Biochemist: Which surface does the binder cover on this BLUF domain-containing protein from Brevundimonas? These are the starting sequences.

Target: MLYRVIYAAEALGATGTSVLSLAQILGVSERNNARDEITSRMLIHAGQVLQAAEGQRGDLDRLQKRLMADPRLGDLRILSDRPIISRSFTETMGLRRLSRGVADAVLAGRPLWELSPSQAEALLDDSSQPLSAVA

Binder: NKKIEKAIEKFKEKIEEIEESLKEIQAIEEVEEEDADEYKFMSLKVFPKIVATQEMIKEVGDPKLDGLFKKLKGLYDELKELLEEFEEKMNN

The predicted pose of the binder on its target:
């Protein structure tokens, strides 16, 4: 049975401001997701990470364990955990950028972890504002 | 042997894609504030591919891949230098 889990976390210290630190997390995660047949999409905004991951329960539980143990991430929260019929994401780690216009409209200065599950899914969905659109 | 040859070709293809992406980043000559965000986003798309490919090579564990691993390290260091150079210009 497939599940989709949505996580929110803070990138701590240099990770929140350092491309290199974040890239290490993302690269190892991409490799692990490929091994574990996890598809996911991630959004990074203001030092905060929002990720939806899709896969089998055991594989997702291992992902969560890795995220909880990572000292570069803090305050990991599960915003949604539900069964799904089919995958919505094709990539092992799809990176999305939140445009300033979308951030203003959706967040209104709130942190990502205050999003409802439906708001979080909308920001990560391909049908939401594509990152390539002029902002 | 046939299995390793296929792995070498697969990793070479990944490296070629990384090299193309690096050339696109290098082509960003003028630095405005909006270019800074694009530069960082492009770097966040390329650095993880380098790291992931190195991890895949390590899992295969075959000495015939050592040259490709070293090449990826060189590309990582090159991109890192570009990012440091870019950040230095933004601070001046």
């Amino acid at each position: 049975m497939l599940y989709r889990v949505i996580y929110a976390a803070e990138a701590l210290g240099a990770t929140g401001t350092s491309v290199l630190s974040l890239a290490q997390i993302l690269g190892v995660s991409e490799r692990n997701n490929a091994r574990d047949e996890i598809t996911s999409r991630m959004l990074i905004h203001a030092g905060q990470v929002l990720q939806a991951a899709e896969g089998q329960r055991g594989d997702l539980d291992r992902l969560q364990k890795r995220l909880m143990a990572d000292p570069r991430l803090g305050d990991l929260r599960i915003l949604s955990d539900r069964p799904i019929i089919s995958r919505s994401f094709t990539e092992t780690m799809g990176l999305r950028r939140l445009s300033r216009g979308v951030a203003d409209a959706v967040l209104a200065g709130r942190p990502l972890w205050e999003l409802s599950p439906s708001q979080a899914e909308a920001l990560l969905d391909d049908s939401s504002q594509p990152l390539s659109a002029v902002a | 042997n046939k299995k390793i040859e296929k792995a070498i070709e697969k990793f070479k293809e990944k490296i070629e894609e990384i090299e193309e992406s690096l050339k696109e980043i290098q082509a960003i000559e003028e630095v405005e504030e909006e270019d800074a965000d694009e530069y960082k986003f492009m770097s966040l798309k390329v650095f993880p591919k380098i790291v992931a490919t190195q991890e895949m090579i390590k899992e295969v564990g075959d000495p015939k891949l050592d040259g490709l691993f070293k090449k990826l390290k060189g590309l990582y260091d090159e991109l890192k230098e570009l990012l440091e150079e870019f950040e230095e210009k933004m601070n001046n």

Structural biologist: Mainly one face of a target helix, running from Val19 and Leu20 past Ala23, Gln24 and Gly27 to Arg31, plus a neighbouring strand bearing Leu95 and Arg97. The binder lays its second helix along this surface, with some contact from its third. All structures and outcomes here are computed, so experiments could tell a different story.

Biochemist: The first mutant has glutamate in place of the binder's Phe41. What happens?

Structural biologist: It comes out behind in the prediction. Phe41 lies against Leu95 and Arg97 on the target's strand, and with glutamate the binder cannot be placed reliably. An acid might seem a good partner for arginine, but it probably cannot replace the ring's broad nonpolar surface. The starting design remains the running best.

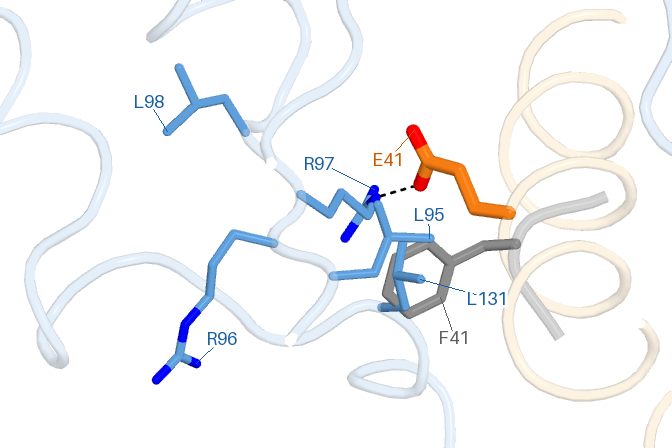
Glutamate in place of Phe41 near the target's Leu95, Arg96 and Arg97, with the old side chain gray, the new one orange and target residues blue. The close-ups each come from a single predicted structure, whose polar contacts are dashed; a bond that most other predictions lack is treated as absent in the text.

Biochemist: What about leucine in place of Lys80?

Structural biologist: That swap is predicted to weaken binding, so lysine stays. From the third helix, Lys80 rests on the target's Leu20, while the mutant's position is uncertain. Lysine can offer its carbon chain to a neighbour and keep its charge in water, a combination that may suit this spot.

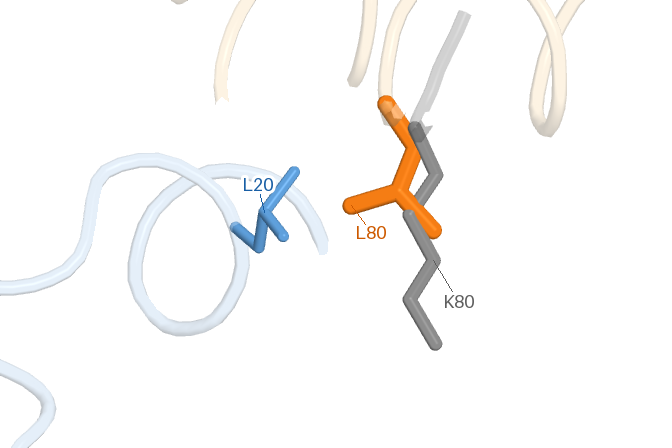
Leucine in place of Lys80, beside the target's Leu20.

Biochemist: And histidine in place of Phe47?

Structural biologist: Predicted affinity is lower, and the swap is dropped. Phe47 covers the target's Val19, Leu20 and Ala23, and no dependable arrangement emerges with histidine. A smaller, more polar ring may cover that patch less well, at a cost this particular design cannot absorb.

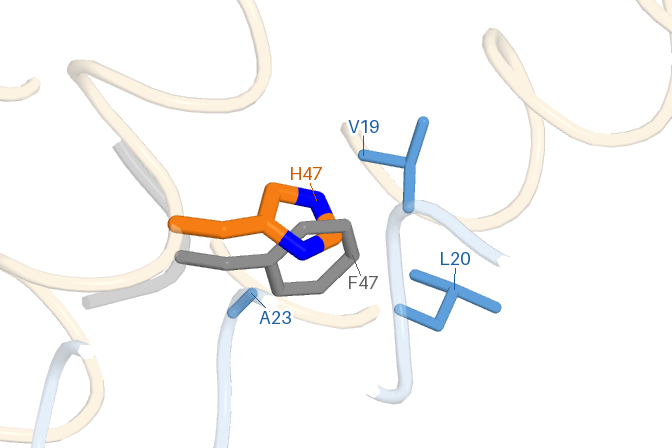
Histidine in place of Phe47, with the target's Val19, Leu20 and Ala23.

Biochemist: How does the binder fare with glutamate in place of Asp37 together with glutamine in place of Lys45?

Structural biologist: The pair is predicted to be beneficial, and this mutant becomes the running best. Asp37 only grazes the target's Arg97 and Arg100, and Glu37 has no lasting contact. Position 45 brushes the target's Leu95 both before and after. These contacts don't explain the gain, and neither swap can be credited alone.

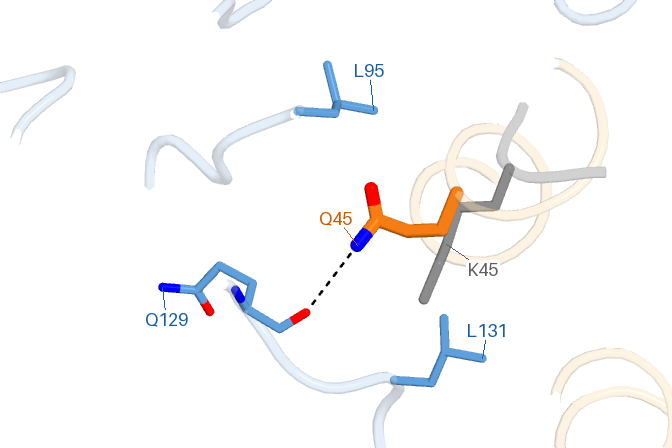
Glutamine in place of Lys45, near the target's Leu95, Gln129 and Leu131.

Biochemist: On that background, what does glycine in place of Ala27 do?

Structural biologist: It is predicted to be neutral and is not kept. This position is in the binder's first helix, and neither residue engages the target consistently, so there is little for the interface to lose.

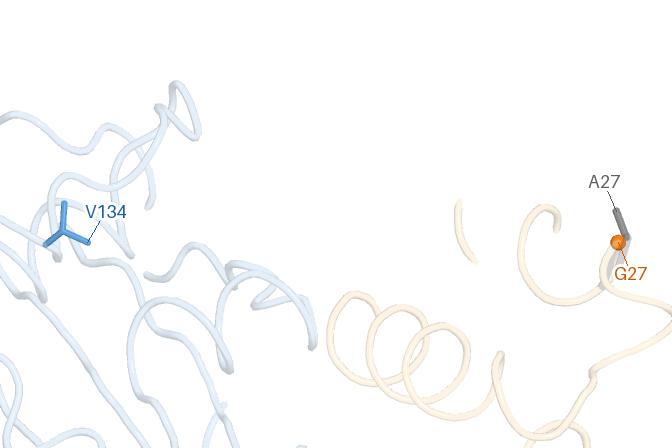
Glycine in place of the binder's Ala27, with the target's Val134.

Biochemist: Phenylalanine in place of Val46?

Structural biologist: That is predicted to be harmful, so valine stays. Neither side chain holds a contact with the target, but farther along the second helix, the binder's Ala52 loses touch with the target's Gly27. The bulky ring may shift how the helix sits.

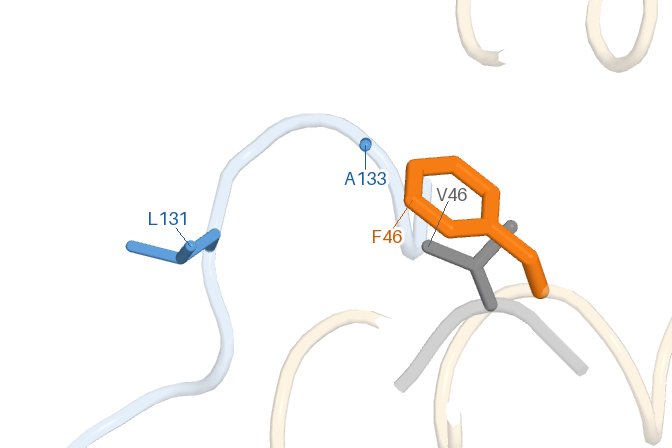
Phenylalanine in place of Val46, near the target's Leu131 and Ala133.

Biochemist: What comes of glutamine in place of Tyr76?

Structural biologist: The mutant falls far behind in the prediction and is set aside. Tyr76 reaches from the third helix to form a hydrogen bond with the target's Gln24, and without it the modelled complex is unreliable. Glutamine can form hydrogen bonds too, but it probably lacks the reach or the ring's supporting bulk.

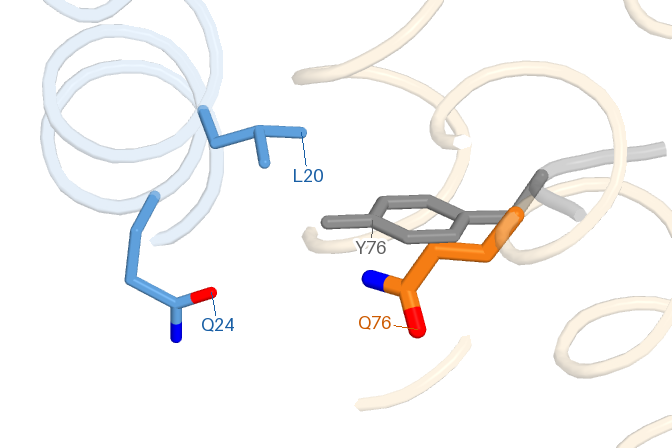
Glutamine in place of Tyr76, with the target's Leu20 and Gln24.

Biochemist: And alanine in place of Val51?

Structural biologist: Predicted affinity is much lower, so we keep valine. Val51 sits against the target's Gln24 and Gly27, whereas the alanine mutant finds no convincing placement. Glycine has no side chain and leaves a shallow hollow on the target helix, which alanine may be too small to fill.

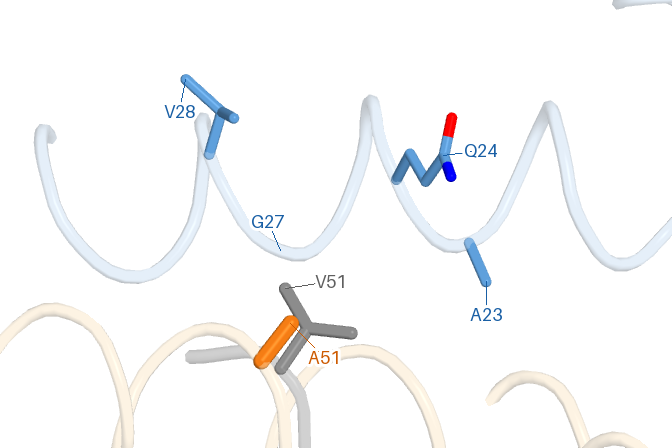
Alanine in place of Val51, facing the target's Ala23, Gln24, Gly27 and Val28.

Biochemist: What about aspartate in place of Leu44?

Structural biologist: It is predicted to be strongly deleterious and goes no further. Leu44 touches the target's Val19, Leu22 and Leu95, spanning helix and strand. With aspartate, the binder's position becomes doubtful. Burying a carboxylate among these greasy side chains would strip it of water without offering a polar partner, which likely accounts for the loss.

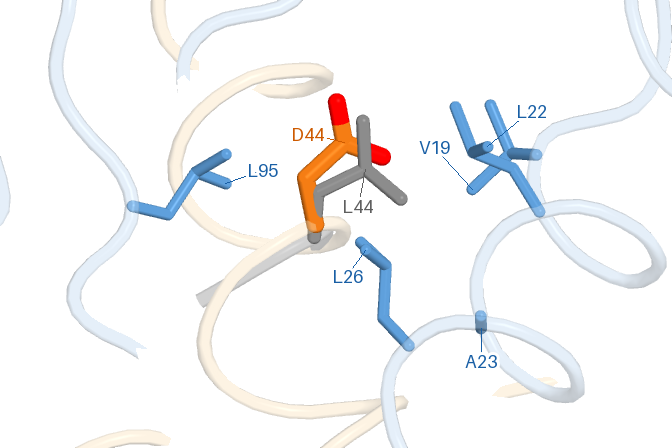
Aspartate in place of Leu44, laid onto the earlier design's pose among the target's Val19, Leu22 and Leu95.

Biochemist: How about lysine in place of Glu59?

Structural biologist: That swap is predicted to weaken binding greatly, and it is discarded. Glu59 forms a salt bridge with the target's Arg31, and the lysine mutant yields no trustworthy complex. Reversing the charge presumably turns attraction into repulsion.

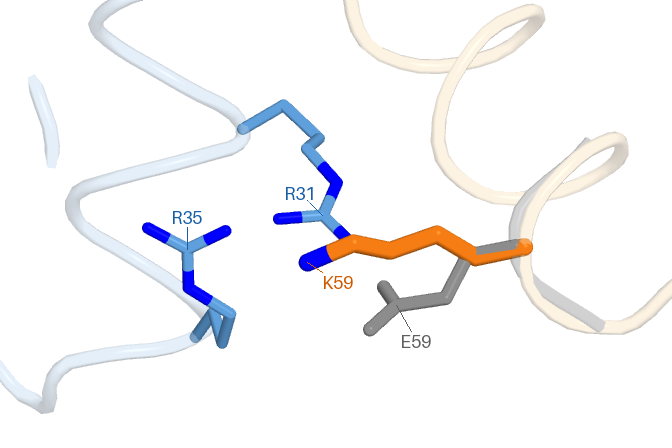
Lysine in place of Glu59, laid onto the earlier design's pose near the target's Arg31 and Arg35.

Biochemist: Methionine in place of Ala52?

Structural biologist: It comes out far behind in the prediction, so alanine stays. Ala52 fits against the target's Gly27 and Glu30, and methionine leaves the docking unresolved. The helices seem to approach so closely here that a long side chain would wedge them apart.

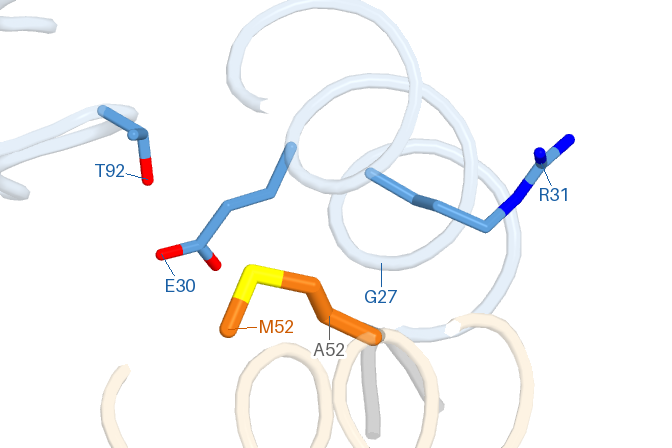
Methionine in place of Ala52, with the target's Gly27, Glu30 and Arg31.

Biochemist: And methionine in place of Gln45?

Structural biologist: Predicted affinity drops, and the running best keeps glutamine. Both residues only skim the target's Leu95, so the greasier side chain gains no real packing. The contacts leave the loss itself unexplained.

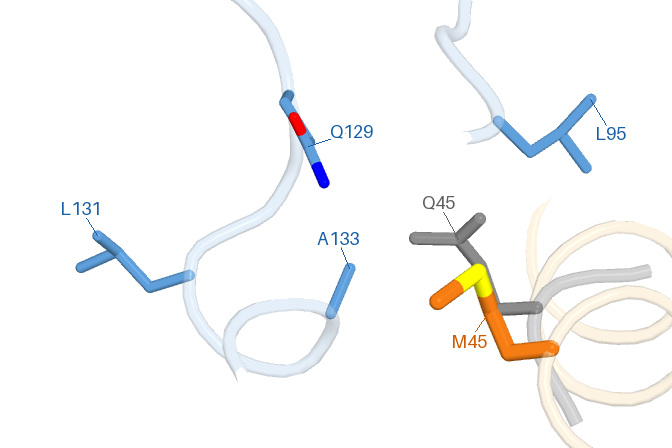
Methionine in place of Gln45, near the target's Leu95, Gln129 and Leu131.

Biochemist: What happens with aspartate in place of Glu59?

Structural biologist: It is predicted to strengthen binding greatly, making this mutant the running best. Both acids form a salt bridge with the target's Arg31, so the pairing alone doesn't explain the difference. Aspartate is shorter by a methylene group and may hold the charge at a better distance, with less flexibility to give up. Together with the lysine result, this suggests that both charge and length matter.

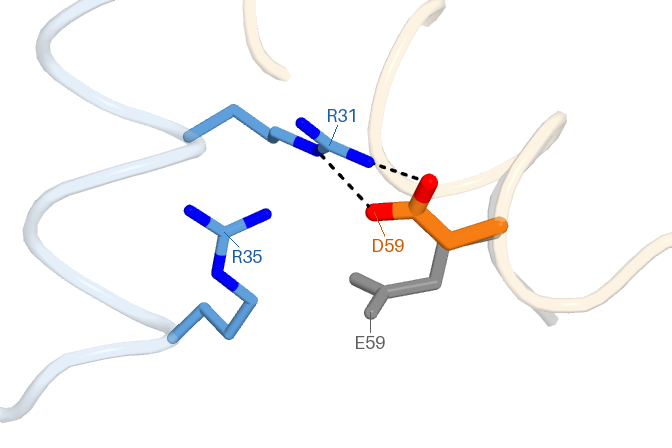
Aspartate in place of Glu59, near the target's Arg31 and Arg35.

Biochemist: With Asp59 present, what does valine in place of Pro48 do?

Structural biologist: That mutant comes out far ahead in the prediction and takes over as the running best. Pro48 contacts the target's Ala23 and Leu26, and valine keeps those while also reaching Leu95. Elsewhere, the binder's Gln45 now settles onto the target's Leu95, and the binder's Glu55 onto the target's Val28. Proline cannot donate a backbone hydrogen bond and tends to bend a helix, so valine may both fill the site and let the helix seat better.

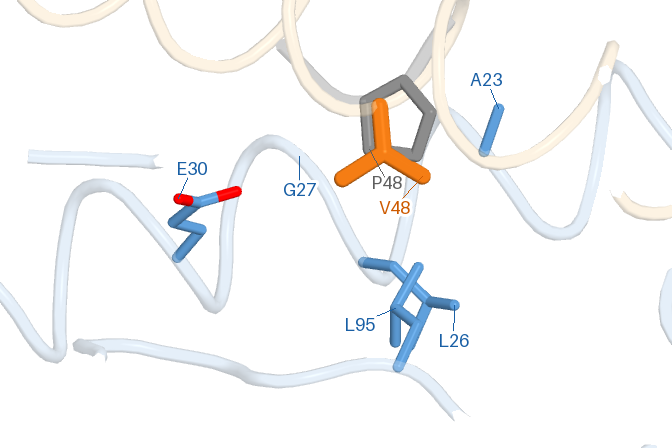
Valine in place of Pro48, with the target's Ala23, Leu26 and Leu95.

Biochemist: From there, what about methionine in place of Phe47?

Structural biologist: The swap is predicted to be harmless, but with no gain it isn't adopted. Methionine keeps the contacts with the target's Leu20 and Ala23 and gives up Val19. A flexible nonpolar chain apparently covers enough of the patch.

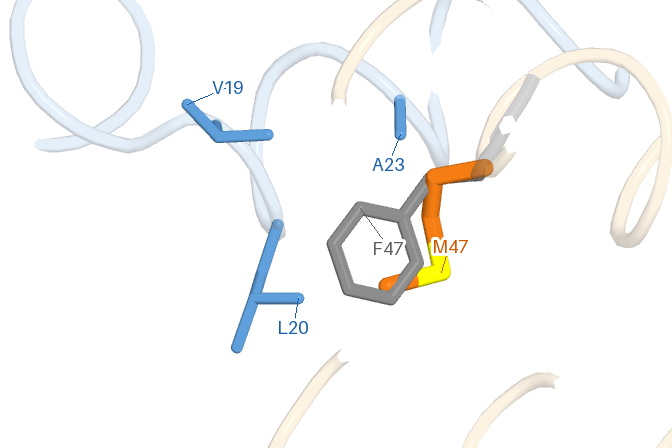
Methionine in place of Phe47, with the target's Val19, Leu20 and Ala23.

Biochemist: Glutamate in place of Lys73?

Structural biologist: Predicted affinity is about the same, and lysine stays. Neither residue at this third-helix position has a persistent contact with the target, which may be why a charge reversal matters so little here.

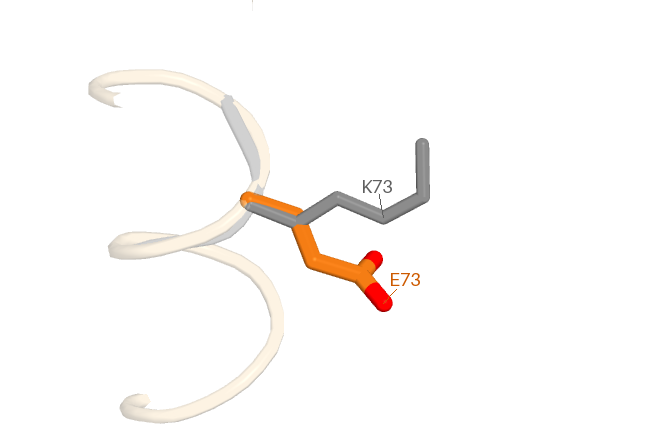
Glutamate in place of Lys73, with no target residue close enough to be drawn.

Biochemist: What does histidine in place of Phe47 do in the current running best?

Structural biologist: This time it is predicted to be neutral, and we stay with phenylalanine. Histidine touches the target's Leu20 and Ala23 but not Val19, while the binder's Leu83 gains contact with Leu20. The same swap is deleterious in the prediction for the starting design, so the swaps adopted since may give the interface enough support to tolerate it.

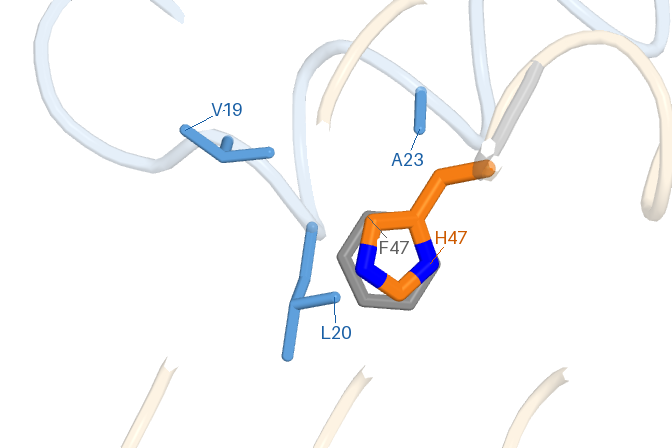
Histidine in place of Phe47, beside the target's Val19, Leu20 and Ala23.

Biochemist: And leucine in place of Val51?

Structural biologist: It comes out level in the prediction, leaving the running best unchanged. Valine meets the target's Gln24 and Gly27, whereas leucine meets Ala23 and Gln24, and the binder's Tyr76 picks up the target's Leu20. The larger side chain seems to trade one fit for a comparable one.

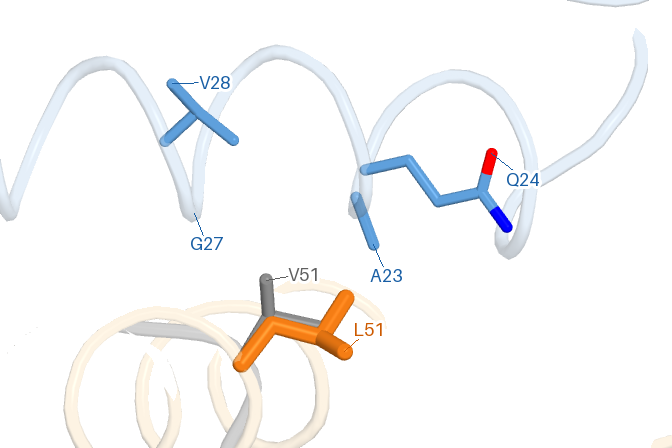
Leucine in place of Val51, facing the target's Ala23, Gln24 and Gly27.

Biochemist: What about threonine in place of Val51?

Structural biologist: That is also predicted to be harmless, and valine is retained. Threonine stays on the target's Gly27 but loses Gln24. It has nearly valine's shape, so some bulk may matter more here than being strictly nonpolar. The alanine result comes from an earlier background, though, so the comparison is imperfect.

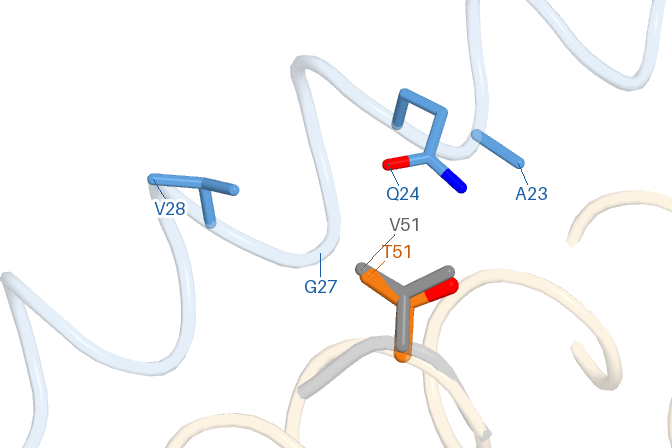
Threonine in place of Val51, facing the target's Ala23, Gln24 and Gly27.

Biochemist: Which design is best overall?

Structural biologist: The one with glutamate in place of Asp37, glutamine in place of Lys45, valine in place of Pro48 and aspartate in place of Glu59. It comes out far ahead of the start in the prediction, and its interface is modelled with confidence.

Final binder: NKKIEKAIEKFKEKIEEIEESLKEIQAIEEVEEEDAEEYKFMSLQVFVKIVATQEMIKDVGDPKLDGLFKKLKGLYDELKELLEEFEEKMNN

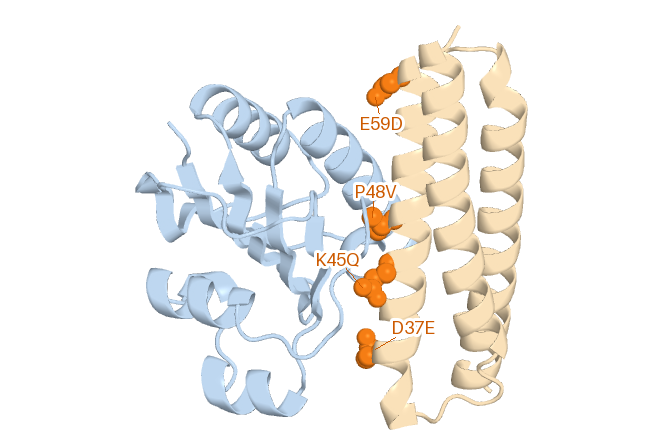
The whole final complex, with the target pale blue, the binder pale orange and the side chains that differ from the start as orange spheres.

Biochemist: So what does this target want from a binder?

Structural biologist: The predictions favor a helix with a nonpolar core and acids at either end. On the binder, Phe41, Leu44 and Val48 cover the patch formed by the target's Val19, Leu22, Ala23, Leu26 and Leu95, with valine much preferred to proline at 48. Opposite the target's Gly27, they favor a small alanine at 52 and something larger at 51, where valine, leucine and threonine all serve in the final background. That background also accepts phenylalanine, methionine or histidine at 47.

At the ends, the binder's Glu38 pairs with the target's Arg97, and its Glu55 and Asp59 with Arg31. Of these, only position 59 is probed, and the short acid does best. On the third helix, the predictions favor keeping Lys80 and Tyr76, although the tyrosine's hydrogen bond is not among the final modelled contacts.

They argue against acids at binder positions 41 and 44, a positive charge facing the target's Arg31, and a long side chain at 52. Nor do they reward extra grease for its own sake, since methionine at 45, phenylalanine at 46 and leucine at 80 are each predicted to weaken binding.